A nanobody against a DUF551 domain from Pandoraea

The surface covered by this nanobody, on a DUF551 domain-containing protein from Pandoraea, consisted largely of loops, with nonpolar side chains and exposed backbone bordered by charged residues. Structures and binding effects alike were computed, and nothing was measured.

Target sequence: MRQDDWISANERLPKPSSGCSCVVVLVTVNDPSLLRDGEPAFIDIATYWRDRGIWTISCRSADRSVSDFPVQVSHWMPLPAPPTVD

Starting nanobody: DVQLVESGGGLVQAGGSLGLSCAASGTISITGIMGWYRQAPGKQREMVATSYGNGYAEYADSAKGRFTISRDNAKNTVYLQMNSLKPEDTAVYYCNYQTLRRRDLIRTYWGQGTQVTVSS

The two are predicted to dock like this:
């Protein structure tokens, strides 16, 4: 992975495809509520919801259902294209 | 840990207004979701309004146009302004806070509830 490929969420936000309200990208999650002191930001796949102005990751609630939950994102990049295989 | 304390409930006549507030004690996540739910006797608890940390709000159909949720992140407080109240709004109103404790776990906290009674 190349460091210069990351886009700061404070400088530019991803744009959903025409007709869509959200877009899925790679992110670095720097949410203070998820990181203990000294822990580095982690990489995840997140959804940016343009109509709400938030980033979410999929996570399990206490009742074991899976839901999207808001997190703080520092940087993002488009998902890579799938590899070409035989 | 997080504790939620509601205030502002009471008795009001139909067509009146009432403002609820909920103060959170403890550490609150900036991406946590705060909101209001209600439960009338013999009914299931239902969402009324939710607020994301950035101020985006969602409302149940029964609340749209009449209720307004707002959030003061500096005070860790969420408010519900209820206008044009109807007898069917009579319920115990509960403050709710949801946060992500770890990558995989949503934690949910509830207040004690505050009674709202709308007389005809």
């Amino acid at each position: 992975m190349r460091q210069d490929d990351w886009i700061s969420a404070n400088e530019r936000l991803p744009k959903p495809s025409s007709g869509c309200s959200c877009v899925v990208v790679l992110v670095t999650v720097n949410d203070p509520s998820l990181l203990r002191d000294g822990e580095p930001a982690f990489i995840d796949i997140a959804t940016y919801w343009r109509d709400r102005g938030i980033w979410t990751i999929s996570c399990r609630s206490a009742d074991r259902s899976v839901s999207d939950f808001p997190v703080q994102v520092s940087h993002w990049m488009p998902l890579p294209a799938p590899p070409t295989v035989d | 840990d997080v504790q939620l304390v509601e205030s502002g409930g009471g008795l009001v006549q139909a067509g009146g207004s009432l403002g609820l507030s909920c103060a959170a004690s403890g550490t609150i996540s900036i991406t946590g979701i705060m909101g209001w739910y209600r439960q009338a006797p013999g009914k299931q608890r239902e969402m009324v309004a939710t607020s994301y940390g950035n101020g985006y709000a969602e409302y149940a159909d029964s609340a749209k146009g009449r209720f307004t949720i707002s959030r003061d992140n500096a005070k860790n407080t969420v408010y519900l302004q209820m206008n044009s109240l109807k007898p069917e709004d009579t319920a115990v109103y509960y403050c709710n806070y949801q946060t992500l404790r770890r990558r995989d776990l949503i934690r949910t906290y509830w207040g004690q509830g505050t009674q709202v009674t709308v007389s005809s």

Residues are numbered sequentially along each chain, without an antibody numbering scheme. The binder's CDR1 lay against target D31, S33 and P70 to Q72, its CDR2 against target R52 to I54, and its CDR3 across target L34, D44, I57 to S61 and F69. Each mutant was compared with the baseline, the best design up to that point.

The first mutant combined G32N in CDR1 with E58D in CDR2. G32 had no steady contact, while E58 formed a salt bridge with target R52. The prediction was that the pair weakened binding. N32 only grazed target F69, and the shorter D58 lost the bridge, but CDR1 contacts also shifted, so neither swap could be singled out.

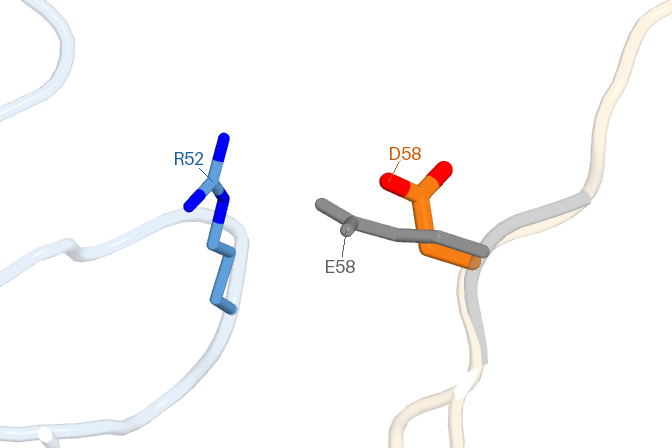
E58D near target R52, with the old side chain gray, the new one orange and the target blue, as in all close-ups. In every panel, a dashed line is a polar contact in that particular model; a bond that most other predictions lack is treated as absent in the text.

I30M and T31V altered CDR1, where I30 brushed target Q72 and T31 hydrogen-bonded to target D31 while packing against P70, V71 and Q72. Once both were introduced, the modelled interaction weakened. No reliable pose emerged. Valine has threonine's shape without its hydroxyl, which may have mattered, though methionine could also have contributed.

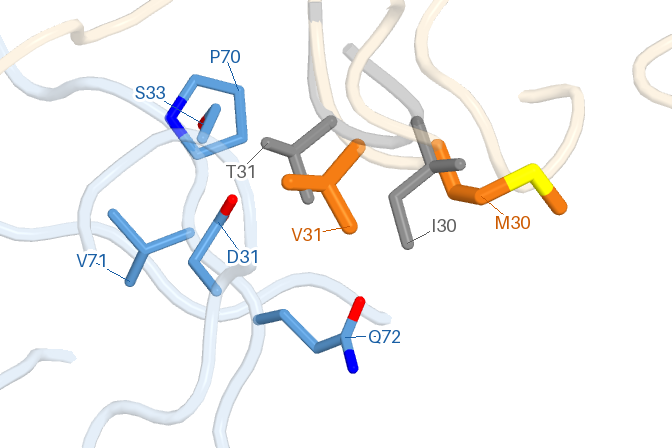
T31V and I30M near target D31, S33 and P70 to Q72.

S29T and Y56D replaced a CDR1 serine hydrogen-bonded to target S33 and a CDR2 tyrosine resting against target R52. Introducing them greatly decreased the predicted affinity. The binder could not be placed with confidence, leaving the added methyl group and the lost ring as unseparated suspects.

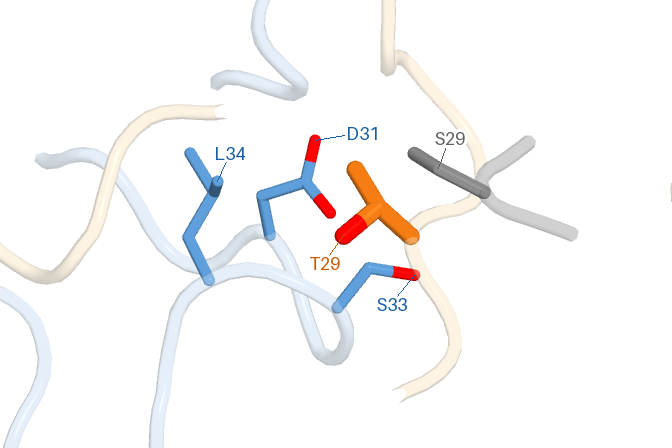
S29T near target D31, S33 and L34.

I30P in CDR1 came with T99V in CDR3. I30 had only light contact with target Q72, and T99 with target F69. The pair was predicted to strengthen binding, and both swaps entered the baseline. P30 made no steady contact, V99 grazed target S33 and F69, and binder R103 lost its hold on target I57 and S58. These contacts did not explain the gain; proline and valine may have favored suitable loop shapes.

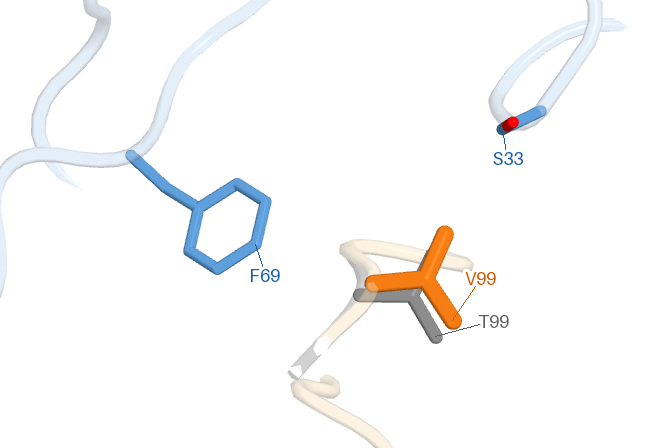
T99V near target S33 and F69.

R107D reversed the charge of a CDR3 residue with no steady target contact. With it in place, the computed interaction persisted essentially unaltered, and the baseline kept R107. D107 likewise found no partner, although binder R103 gained a backbone hydrogen bond with target R60. Charge apparently mattered little here.

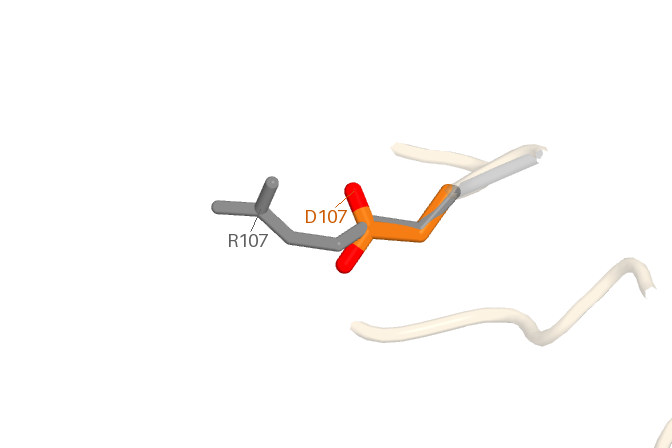
R107D, with no target residue close enough to be drawn.

L100R changed a CDR3 leucine that packed against target L34, I57, C59 and F69. Introducing it greatly increased the predicted affinity, and it joined the baseline. R100 still lay against target L34 and F69 but also hydrogen-bonded to the backbone of V66 and F69. Binder R103 recovered target I57 and S58, and binder D104 bonded to the backbone of target R60, although some contacts disappeared, including the bond from binder T31 to target D31. Arginine probably suited this greasy-looking site because its hydrocarbon stem could pack while its guanidinium tip reached backbone carbonyls.

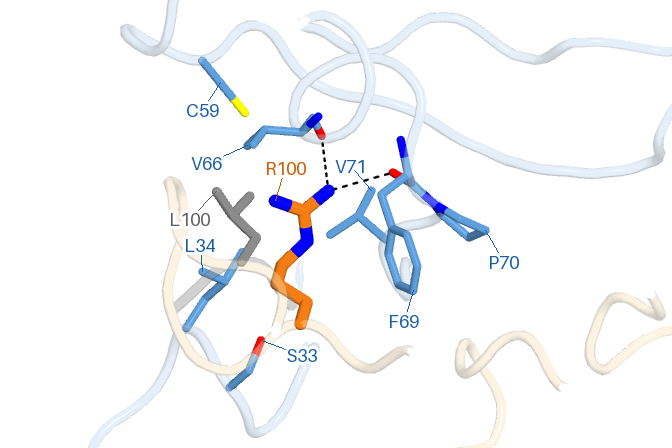
L100R among target L34, C59, V66 and F69.

I33V shortened a CDR1 residue packed against target F69 and P70. It came with R103N in CDR3, where arginine formed a salt bridge with target D44, lay against I57 and bonded to the S58 backbone. The expected effect was far weaker binding. No dependable pose was found. Asparagine lacks arginine's reach and charge, but reduced packing by valine could also have counted.

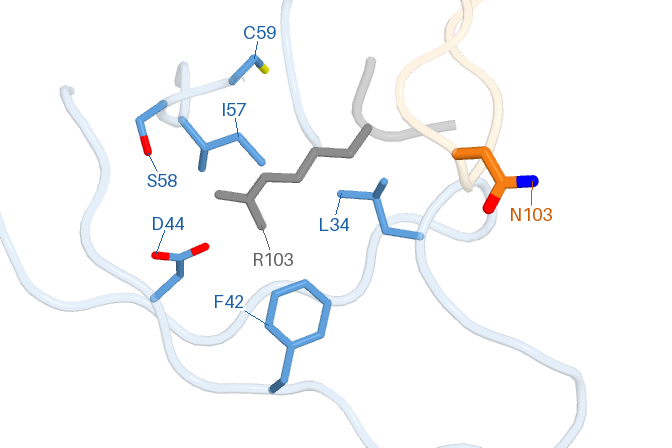
R103N near target D44, I57 and S58.

Y52R replaced a CDR2 tyrosine that hydrogen-bonded to target R52 and packed against I54 and P70. Once it was introduced, the modelled interaction weakened sharply. The pose was uncertain, but the swap plausibly removed a well-fitted ring and brought positive charge beside the target's arginine.

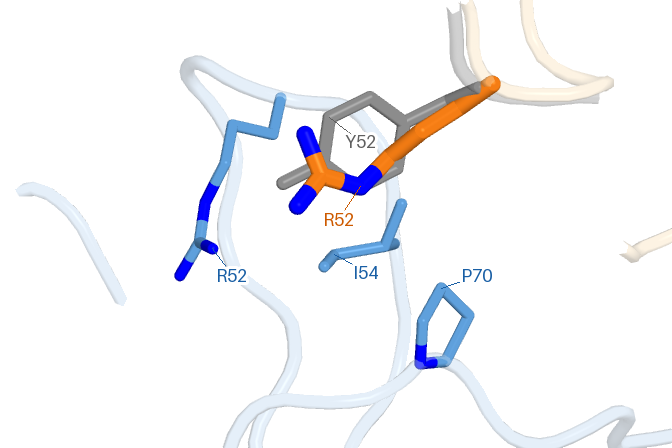
Y52R near target R52, I54 and P70.

R100Y exchanged the arginine that packed on target L34 and F69 and bonded to the V66 and F69 backbone. Introducing tyrosine greatly decreased the predicted affinity. The binder adopted a different pose, with Y100 against target L34, C59 and F69 but without the backbone bonds. As with leucine, packing alone seemed insufficient.

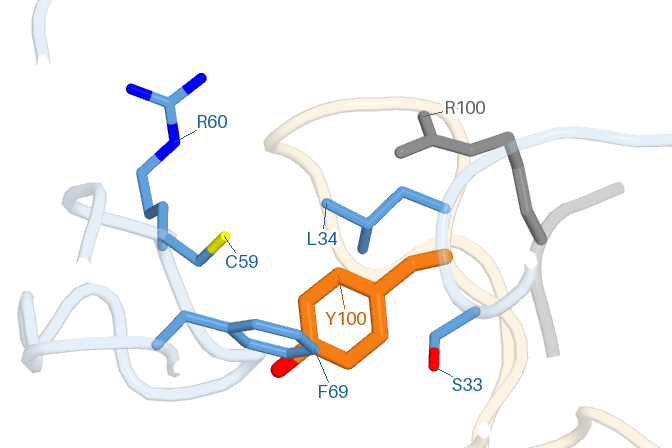
R100Y near target L34, C59 and F69.

R100L removed the same backbone-bonding arginine, this time alongside R101Y, at a CDR3 position that only brushed target S33. The prediction was for much weaker binding. L100 resumed its original packing and Y101 grazed target L34. Some earlier contacts returned, but binder R103 and D104 lost their bonds to the target backbone. This fitted the apparent value of R100, without separating the two swaps.

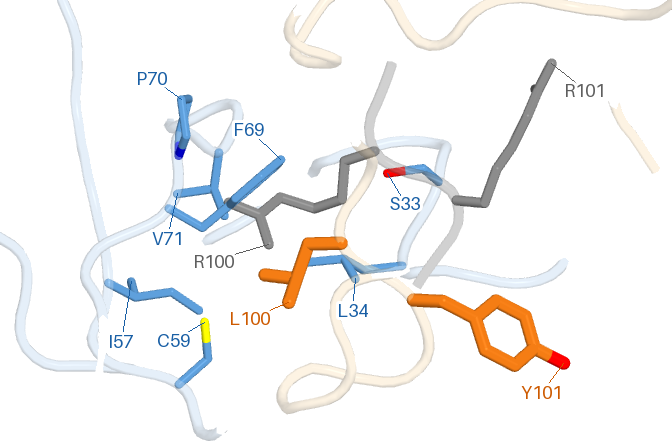
R100L and R101Y near target S33, L34, I57, C59 and F69.

I33W enlarged the CDR1 residue lying on target F69 and P70, while L105P replaced a CDR3 leucine in light contact with target V66. With both present, the computed interaction weakened greatly. No trustworthy pose resulted. Tryptophan may have crowded the contact, or proline may have distorted CDR3.

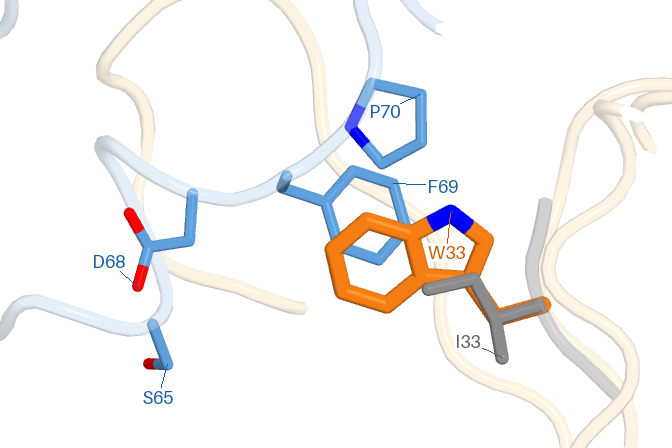
I33W near target F69 and P70.

Y52W and R101G changed the tyrosine contacting target R52, I54 and P70 and the arginine skimming target S33. Introducing them lowered the predicted affinity substantially. The complex could not be modelled with confidence; either the larger ring or a more flexible CDR3 might have been responsible.

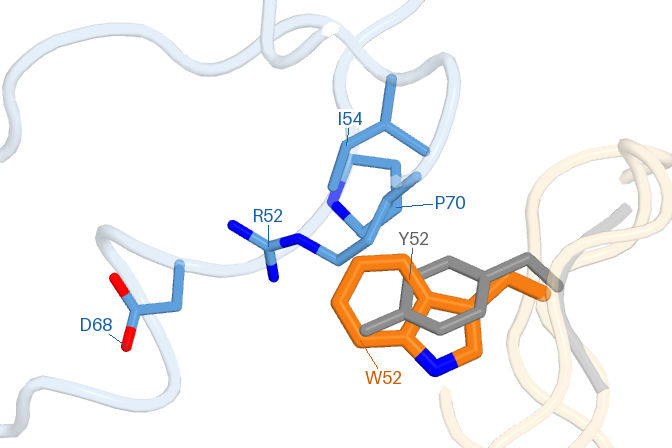
Y52W near target R52, I54 and P70.

R103K kept a positive charge at the position engaging target D44, I57 and the S58 backbone. It was predicted to weaken binding. K103 retained the salt bridge and packed against target L34, I57 and C59, but the S58 bond vanished, as did that between binder D104 and target R60. Lysine's amine apparently could not serve both acid and backbone as the broader guanidinium did.

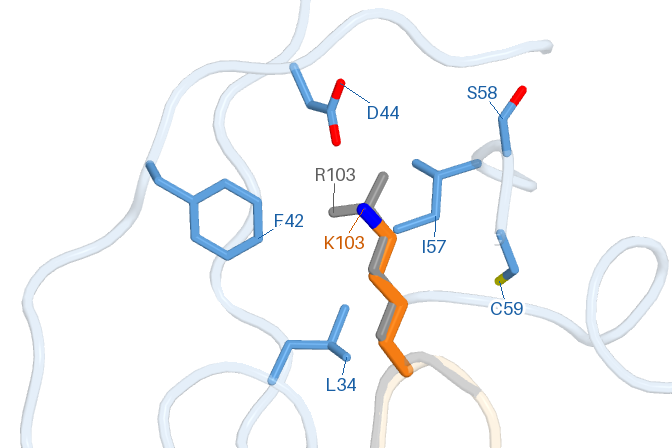
R103K near target L34, D44, I57, S58 and C59.

I33A and Y56L reduced the side chains resting on target F69 and P70 and on target R52, respectively. Once they were introduced, the modelled interaction became far weaker. With no reliable pose to inspect, lost packing at either site remained a plausible cause.

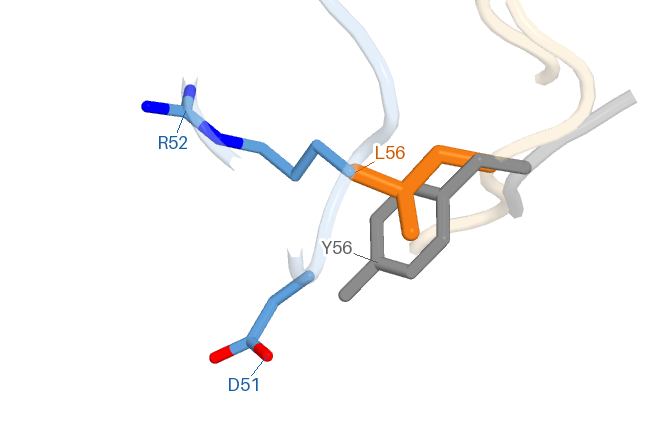
Y56L near target D51 and R52.

Y56D, now alone, replaced the ring lying against target R52 with a short acid. Introducing it greatly decreased the predicted affinity. No convincing pose was obtained. Opposite charge evidently did not substitute for an aromatic face, against which arginine can stack, and nearby target D51 may have repelled the aspartate.

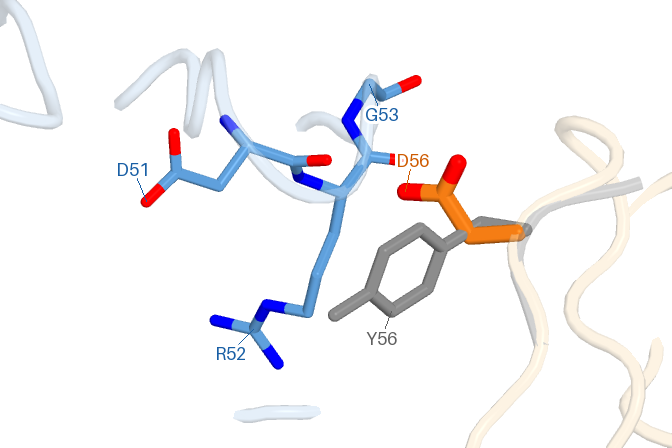
Y56D near target D51, R52 and G53.

E58D was paired with R103V. In this baseline E58 only grazed target R52, whereas R103 engaged target D44, I57 and S58. Binding was expected to be far weaker. D58 had no steady partner, V103 merely brushed target L34, C59 and V66, and binder D104 lost its bond to target R60. Losing R103's polar contacts was the likelier cause, though it was not isolated.

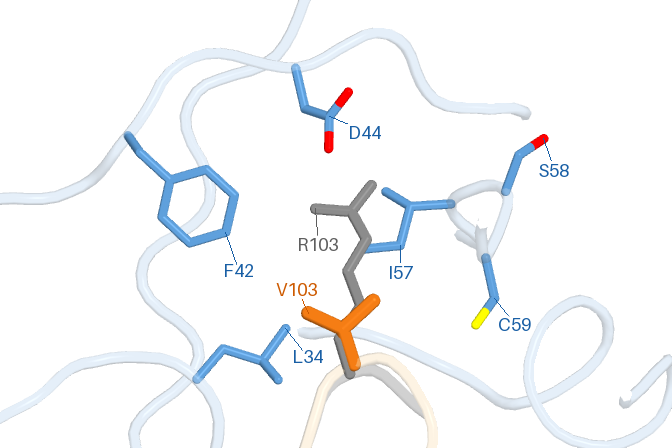
R103V near target L34, D44, I57, S58 and C59.

Y52W by itself enlarged the ring contacting target R52, I54 and P70. With tryptophan in place, the computed interaction weakened sharply. The pose was again unresolved. Since arginine had also fared poorly, the site seemed to need tyrosine's particular size and perhaps its hydroxyl.

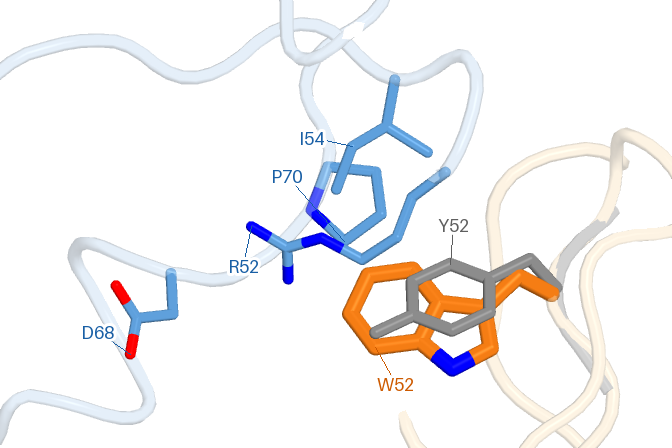
Y52W alone, near target R52, I54 and P70.

R101Y by itself changed the arginine that skimmed target S33. Introducing it greatly decreased the predicted affinity. Y101 touched S33 just as lightly, but binder R100 traded its bond to the target V66 backbone for one to I57, and binder R103 lost target I57 and S58. The swap probably acted indirectly, by rearranging CDR3.

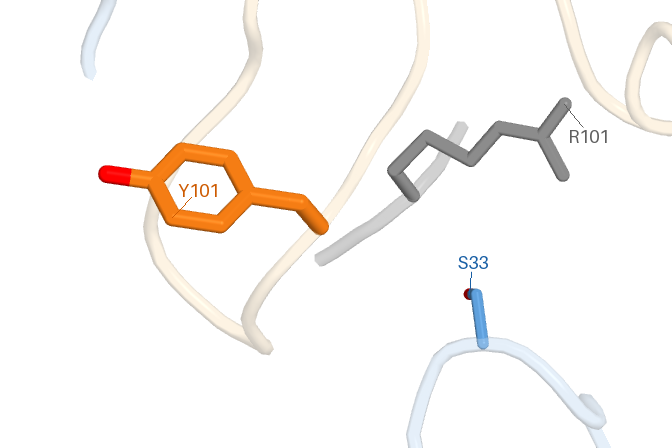
R101Y near target S33.

The best design carried I30P, T99V and L100R. It was predicted to bind far better than the starting nanobody, with a moderately confident interface.

Final nanobody: DVQLVESGGGLVQAGGSLGLSCAASGTISPTGIMGWYRQAPGKQREMVATSYGNGYAEYADSAKGRFTISRDNAKNTVYLQMNSLKPEDTAVYYCNYQVRRRRDLIRTYWGQGTQVTVSS

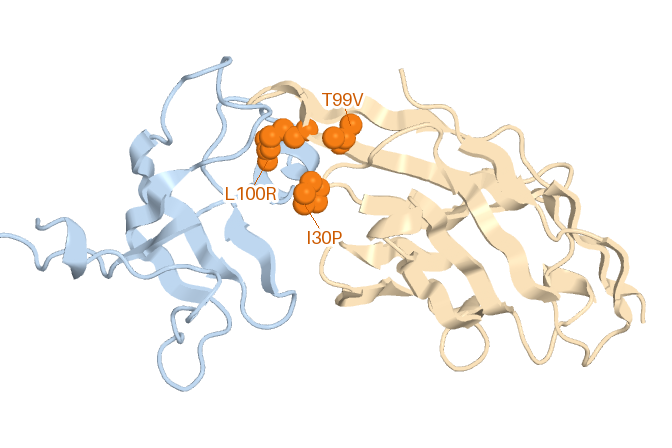
The final complex, with the target pale blue, the binder pale orange and the side chains that differ from the start as orange spheres.

Against this target, the predictions favored a CDR3 that combined packing with hydrogen bonds to exposed backbone. Arginine was preferred at binder position 100, lying on target L34 and F69 while bonding to the V66 and F69 backbone, and at 103, linking target D44 and S58. In CDR2 they favored tyrosines at 52 and 56, around target R52. Binder T31 and I33 covered the target's F69 to Q72 stretch, although they were changed only in pairs, as were the favorable P30 and V99.

The predictions disfavored leucine or tyrosine at binder position 100, lysine at 103, arginine or tryptophan at 52, and aspartate at 56. Light contact did not guarantee freedom to substitute: position 107 tolerated a charge reversal, but tyrosine at 101, between the key arginines, was among the swaps to avoid.